The starting design is a 75-residue minibinder of two helices joined by a loop. Both helices lie against a helical stretch of the target, the osmotically inducible protein OsmC from Burkholderiales, and the binder's loop reaches a neighbouring turn. The structures are computed, and every gain, loss or tie reported here is a computational estimate.

Target sequence: MDAQDHIRNAFSRMAHVFAKKPEAAQDTSVMRARVVEGLHCEAQEGDWRFSIDMPVEGGGIGAGPTPGVHGRAALASCLAIGYSIFLARAGIGVRSLEVEVAADYDNRGLLGMEGVYPAYLGVRHTLYLEAEATPEQLEPVLAEARRCSPYLHVFADPQPLQGSVVYGPRG

Starting binder sequence: SREERIAELRAELAALQEQFDAVADEYIREQKKARKKGWSDNQVMKATSELFKEAVDLAQQIDAVEAQIDVLLGL

Backbone model:
């Protein structure tokens, strides 16, 4: 089966069900990050497991990519996947597709230094696309992909966020 | 008659809707059960795959019956 056919079929099946039963489209996912030594975390969601750490210069041992690497990867891959989905649904052949994400930041914010904002100062994303359509045909498809992008919205808009602390052993 | 055929199709539609709702509700229950185990998206989707396929099939049958009724009503 052609990869684009697989995408179209999967989305058609989901649309048939979710339009009739929206609650089936709703879900909650849980990720855990446990400090195993120093700054080295083991991150886990179900049977997905991977290391997250900081470089030696940042107090870690370099046992895995930093949280920043994962955050930028989430936006870049979410956009790349979203563009691929909407191009497949539009029947537009793709010869190459890559999304680059560039983020500006000042590490003094992480250190708690006064007057320094700790989050990204700016985020840019670029789609590099070779597709079997003109830019005029492509633009509405790409715009719809961005409108429906979960992580573009996560980066662009505030999310409801609640935190809590539970003291003592997990057990 | 046309009226008899529409009535038969509407009865079939009601039965399909009931079956679809039952399967979809079971899918939701199994999804929540799997999430309580801390399972990933891939694990949840694999565990609920057969229920989802059944829901798709029933949803497609519903659409087909609705289309037949629309034809008989001139819509």
């Amino acid at each position: 089966m052609d990869a684009q056919d697989h995408i179209r079929n999967a989305f058609s099946r989901m649309a048939h069900v979710f339009a009739k039963k929206p609650e089936a489209a709703q879900d909650t996912s849980v990720m855990r990050a446990r400090v195993v030594e120093g700054l080295h975390c083991e991150a886990q969601e179900g049977d997905w497991r991977f290391s997250i750490d900081m470089p030696v210069e940042g107090g870690g041992i370099g046992a895995g990519p930093t949280p920043g690497v994962h955050g930028r990867a989430a936006l870049a891959s979410c956009l790349a996947i979203g563009y691929s989905i909407f191009l497949a649904r539009a029947g537009i052949g793709v010869r190459s597709l890559e999304v680059e994400v560039a983020a500006d930041y000042d590490n003094r914010g992480l250190l708690g230094m006064e007057g320094v904002y700790p989050a990204y100062l700016g985020v840019r994303h670029t789609l590099y696309l070779e597709a079997e359509a003109t830019p005029e045909q492509l633009e509405p498809v790409l715009a719809e992909a961005r409108r429906c992008s979960p992580y573009l919205h996560v980066f662009a808009d505030p999310q409801p966020l609640q935190g809590s602390v539970v003291y003592g052993p997990r057990g | 008659s046309r009226e008899e055929r529409i009535a038969e199709l509407r009865a079939e539609l009601a039965a399909l809707q009931e079956q679809f709702d039952a399967v979809a509700d079971e899918y939701i229950r199994e999804q929540k059960k799997a999430r309580k185990k801390g399972w990933s998206d891939n694990q949840v989707m694999k565990a609920t795959s057969e229920l989802f396929k059944e829901a798709v099939d029933l949803a497609q049958q519903i659409d087909a019956v609705e289309a037949q009724i629309d034809v008989l009503l001139g819509l």

The binder's F20, F52 and V56 gather around the target's V17, while the binder's D25, R35 and D63 form salt bridges with the target's K21, D27 and K20, respectively. All mutations are in the binder, and each design is built on and compared with the best design so far.

What happens with F52→W + K53→D? F52 lies against the target's R13, M14, V17 and F18, while K53 has no lasting contact.

Prediction: The pair is expected to enhance affinity and is carried forward. W52 covers the target's M14, V17 and F18, and D53 forms a salt bridge with its R13, although binder residues Q31 and A55 lose contacts. A broader ring on this hydrophobic patch and an acid facing arginine could each help.

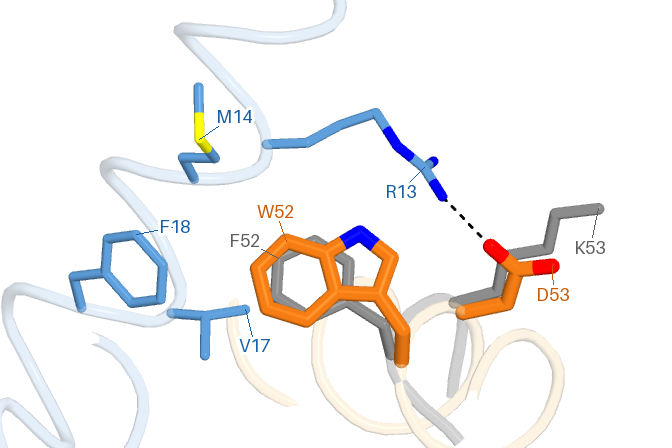
F52→W + K53→D near the target's R13, M14, V17 and F18, with old side chains gray, new ones orange and target residues blue. Throughout, dashed lines are the polar contacts of just the one model drawn; the text counts only contacts that most of the models share.

How does N42→K + A55→L fare? N42 only grazes the target's W48, and A55 its V17.

Prediction: This design is predicted to destabilize the complex greatly. L55 rests on the target's V17, but K42 finds no steady partner, and the binder's Q43 loses its hydrogen bond to the backbone of target D47. The pair may disturb the fit near the loop.

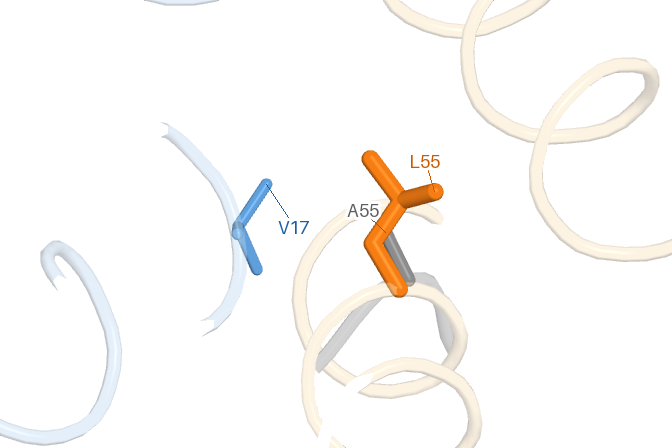
A55→L beside the target's V17.

What about Q31→K + Q60→Y? Q31 brushes the target's A24, Q26 and D27, and Q60 leans on its H16.

Prediction: These mutations are predicted to stabilize the complex, and both are kept. K31 hydrogen-bonds to the backbone of target A24 and Q26 and touches D27. Y60 stays against the target's H16 and adds a hydrogen bond to its S12. Both longer side chains seem to reach polar partners that glutamine missed.

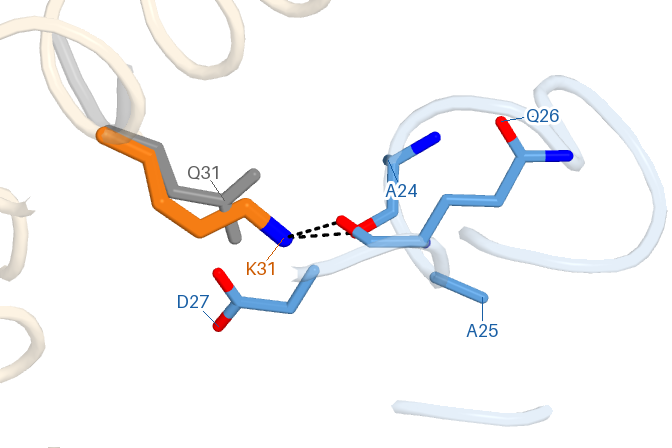
Q31→K with the target's A24, A25, Q26 and D27.

What follows from D53→Q + A59→D? D53 pairs with the target's R13, and A59 sits against its H16, V17 and K20.

Prediction: Affinity is expected to fall sharply. D59 gains a hydrogen bond to the target's H16 and a salt bridge with its K20, but Q53 loses the bridge to R13. The binder's V56 and Y60 also lose contacts, with target V17 and S12 respectively. The missing bridge, crowding at 59, or both may be responsible.

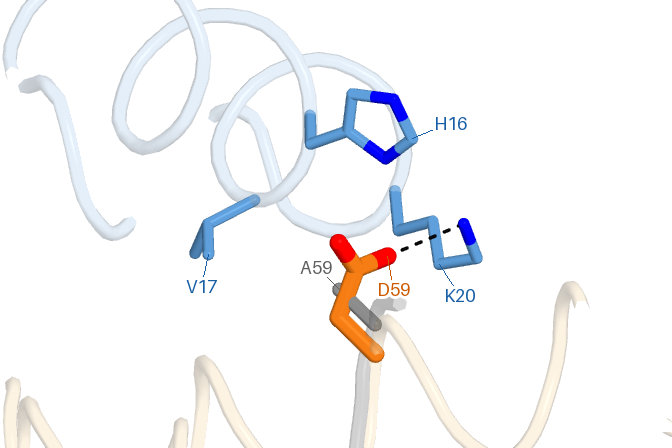
A59→D among the target's H16, V17 and K20.

How does the complex respond to V56→M + A59→L? V56 touches the target's R13 and V17, and A59 its H16, V17 and K20.

Prediction: A large destabilization is predicted. Both new side chains keep these partners, but the binder's F20 loses target V17, and Y60 loses target S12 and H16. The added bulk probably pushes neighbours off the target helix.

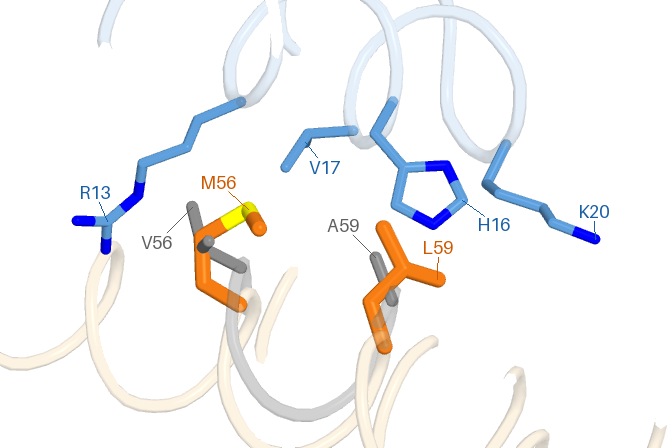
V56→M + A59→L with the target's R13, H16, V17 and K20.

What does Y27→W + G38→N do? Y27 rests on the target's A24, and G38 makes a backbone-to-backbone hydrogen bond with its G46.

Prediction: Affinity is expected to stay about the same, and neither mutation is adopted. Both contacts persist and none is added, which fits a backbone bond that needs no particular side chain.

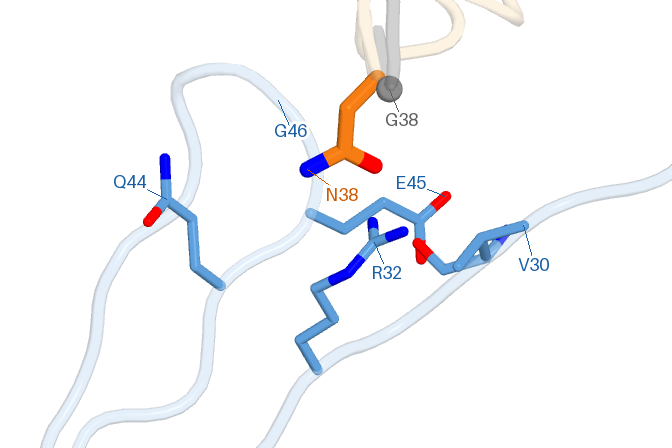
G38→N near the target's Q44, E45 and G46.

Where does D21→E + W39→Y lead? D21 has no stable target partner, and W39 skims the target's G46.

Prediction: The pair is expected to enhance affinity, making this the best design so far. E21 lies along the target's K21 and forms a salt bridge with it, while Y39 still only skims G46. Glutamate's extra reach is a plausible reason, though the two mutations are not tested apart.

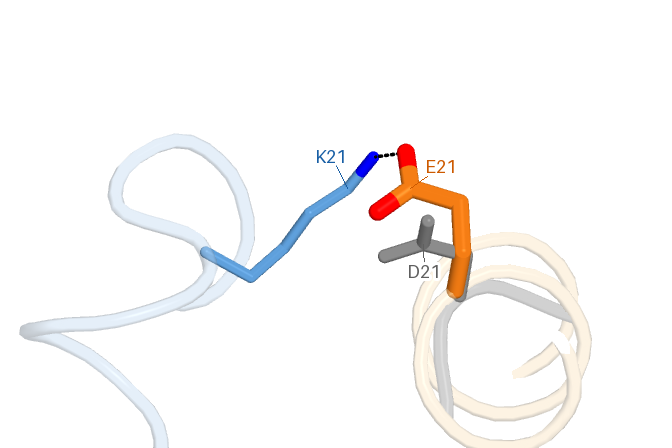
D21→E beside the target's K21.

What comes of F20→I + A59→E? F20 contacts the target's V17, K20 and K21, and A59 its H16, V17 and K20.

Prediction: The complex is predicted to be strongly destabilized. No reliable binding arrangement emerges, so new contacts cannot be read. Removing a ring and adding a long charged side chain around the target's V17 may undermine the core.

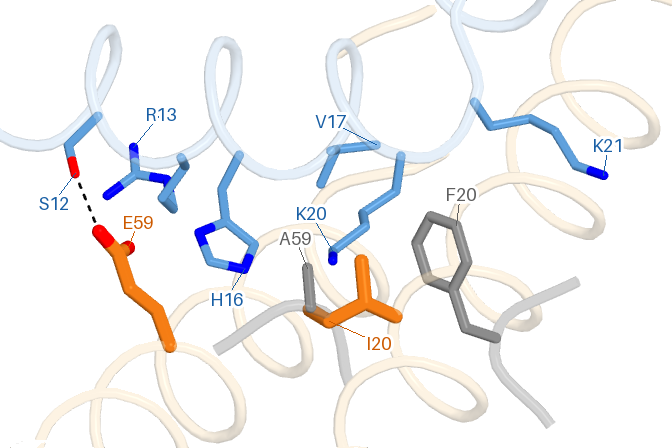
F20→I + A59→E near the target's H16, V17, K20 and K21.

What is the effect of I28→L + D63→E? I28 sits against the target's K21, E23 and A24. D63 hydrogen-bonds to its H16 and pairs with its K20.

Prediction: These mutations are expected to reduce affinity. L28 loses the target's A24, and E63 keeps H16 but gives up the K20 bridge. The salt bridge from binder K32 to target E23 also goes. Shape and length appear to matter even when the chemistry is conserved.

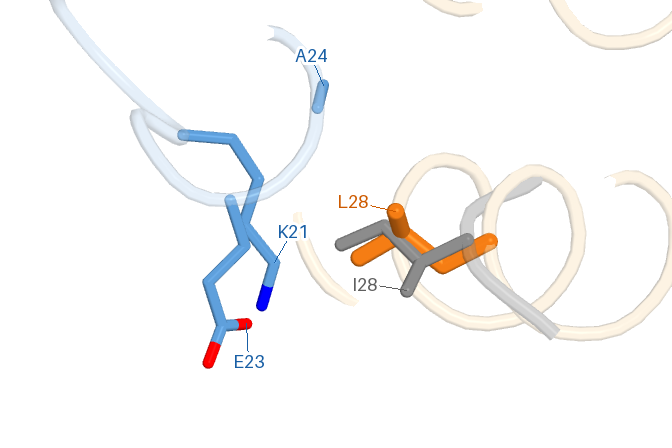
I28→L with the target's K21, E23 and A24.

How does I28→R + Y60→W turn out? I28 touches the target's K21, E23 and A24, while Y60 engages its S12 and H16.

Prediction: A steep drop in affinity is expected. R28 touches only the target's E23, and W60 loses S12 and hardly meets H16. The binder's R35 gains a bridge to target E45, but its K32 loses the one to E23. Both replacements seem to fit their sites poorly.

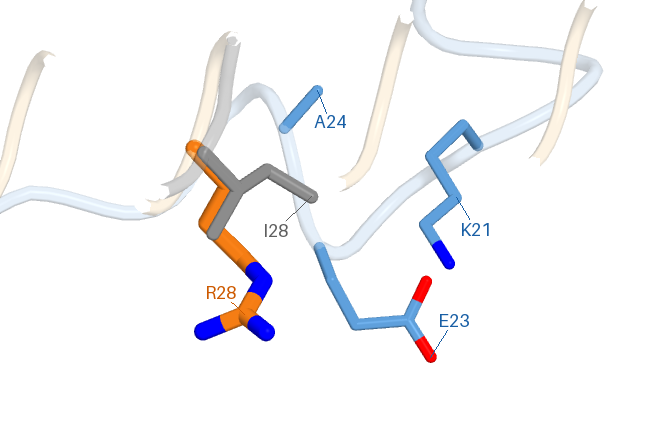
I28→R with the target's K21, E23 and A24.

What about A59→D + Y60→E? A59 lies against the target's H16, V17 and K20, and Y60 contacts its S12 and H16.

Prediction: The design is predicted to destabilize the complex. D59 bridges to the target's K20, but E60 merely grazes R13. The binder's D53 loses target R13, and V56 loses target V17. One new charge pair apparently cannot repay these losses.

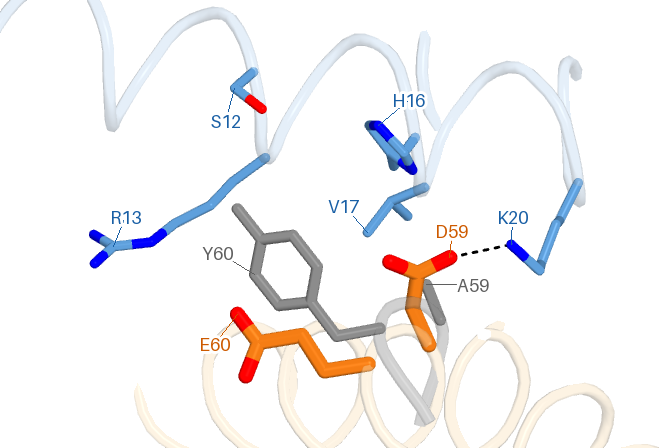
A59→D + Y60→E near the target's S12, R13, H16, V17 and K20.

What happens with F20→W + E66→D? F20 covers the target's V17, K20 and K21, and E66 just reaches its K20.

Prediction: Lower affinity is expected. W20 keeps all three partners, D66 has no steady one, and the binder's E21 no longer lies along target K21. These small changes do not clearly explain the result.

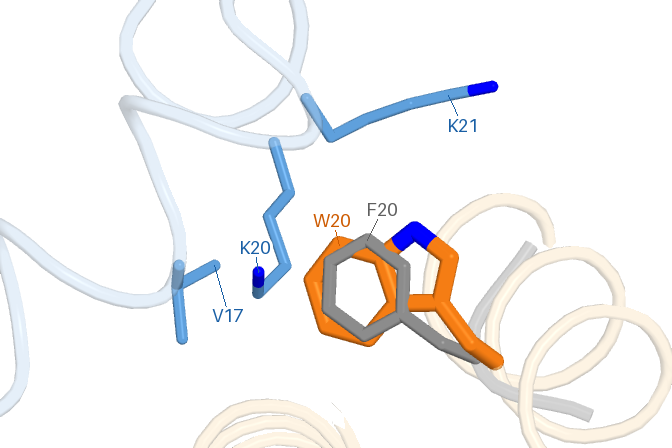
F20→W with the target's V17, K20 and K21.

How does S40→M + Y60→E compare? S40 hydrogen-bonds to the target's D47, and Y60 to its S12 while resting on H16.

Prediction: The pair is predicted to destabilize the complex severely. M40 and E60 touch the target's D47 and H16, respectively, but both hydrogen bonds vanish. The binder's K31 and R35 also lose packing against target D27. The two hydroxyl groups may have helped hold the binder in place.

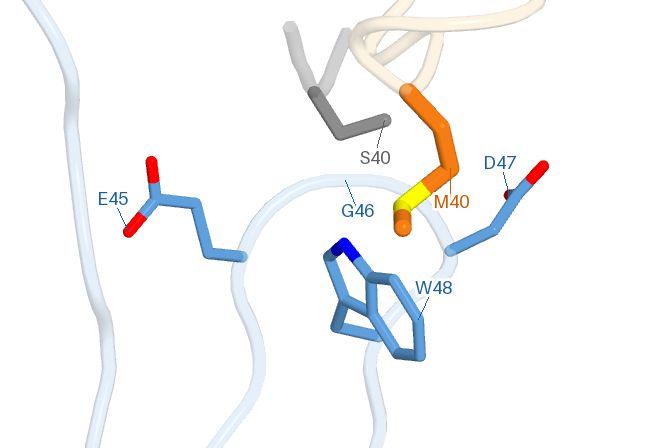
S40→M near the target's E45, G46, D47 and W48.

What does A24→Q + D63→W bring? The binder's A24 touches the target's K21, and D63 interacts with its H16 and K20.

Prediction: This combination is expected to reduce affinity. Q24 keeps its contact, and W63 lies against the target's H16 and K20, hydrogen-bonding to the H16 backbone. Binder E66 takes over the K20 bridge, but K32 loses target E23 and A59 loses target K20. The large ring may shift the fit.

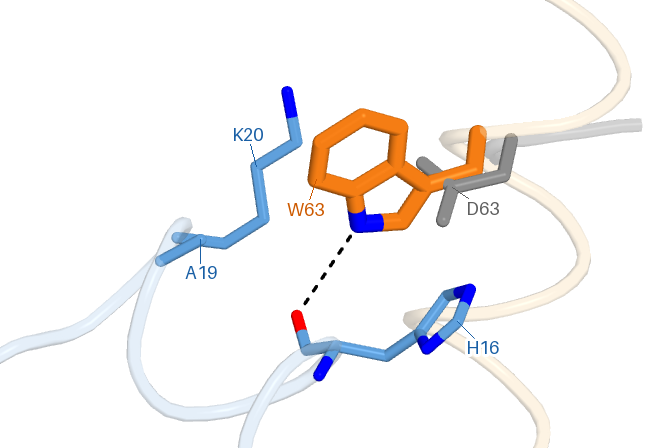
D63→W with the target's H16, A19 and K20.

What results from I28→A + Y60→F? I28 contacts the target's K21, E23 and A24, and Y60 its S12 and H16.

Prediction: A less stable complex is predicted. A28 only brushes the target's A24, and binder K32 loses its bridge to E23. F60 touches the target's R13 and H16 but has no hydroxyl for S12. Lost packing and the missing hydrogen bond could both contribute.

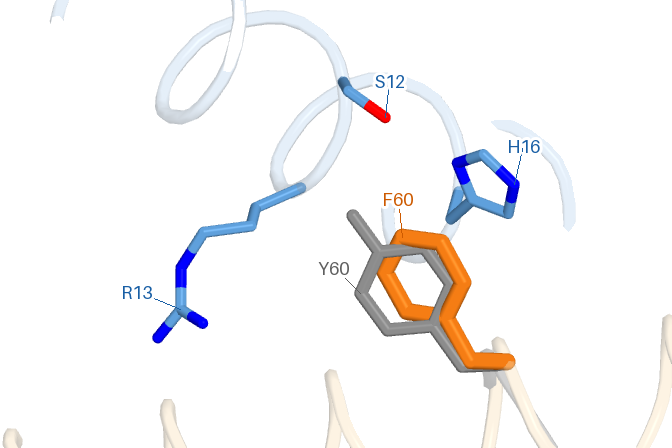
Y60→F with the target's S12, R13 and H16.

The best design overall carries D21→E + Q31→K + W39→Y + F52→W + K53→D + Q60→Y. It has a confidently modelled interface and is predicted to form a far more stable complex than the starting design.

Final binder sequence: SREERIAELRAELAALQEQFEAVADEYIREKKKARKKGYSDNQVMKATSELWDEAVDLAYQIDAVEAQIDVLLGL

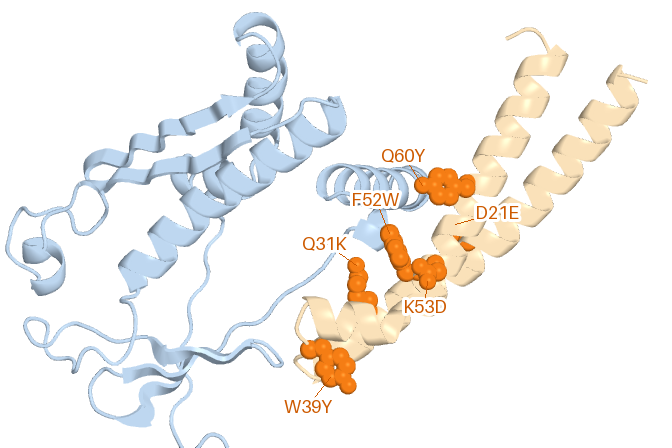
The final complex, with the target pale blue, the binder pale orange and side chains that differ from the start as orange spheres.

Because the mutations come in pairs, advice on any single position is an inference. The predictions favor a hydrophobic core of binder F20, W52 and V56 around the target's V17, with a small alanine at 59 and isoleucine at 28. Around that core, they favor binder acids facing the target's basic residues: D53 for R13, D63 for K20, and E21 and D25 for K21. The binder's K31, K32 and R35 suit the target's polar stretch from E23 to S29, and the hydroxyls of binder Y60 and S40 suit target S12 and D47.

The predictions disfavor designs that enlarge binder position 59, replace I28 or Y60, or gain one contact while dislodging several established ones.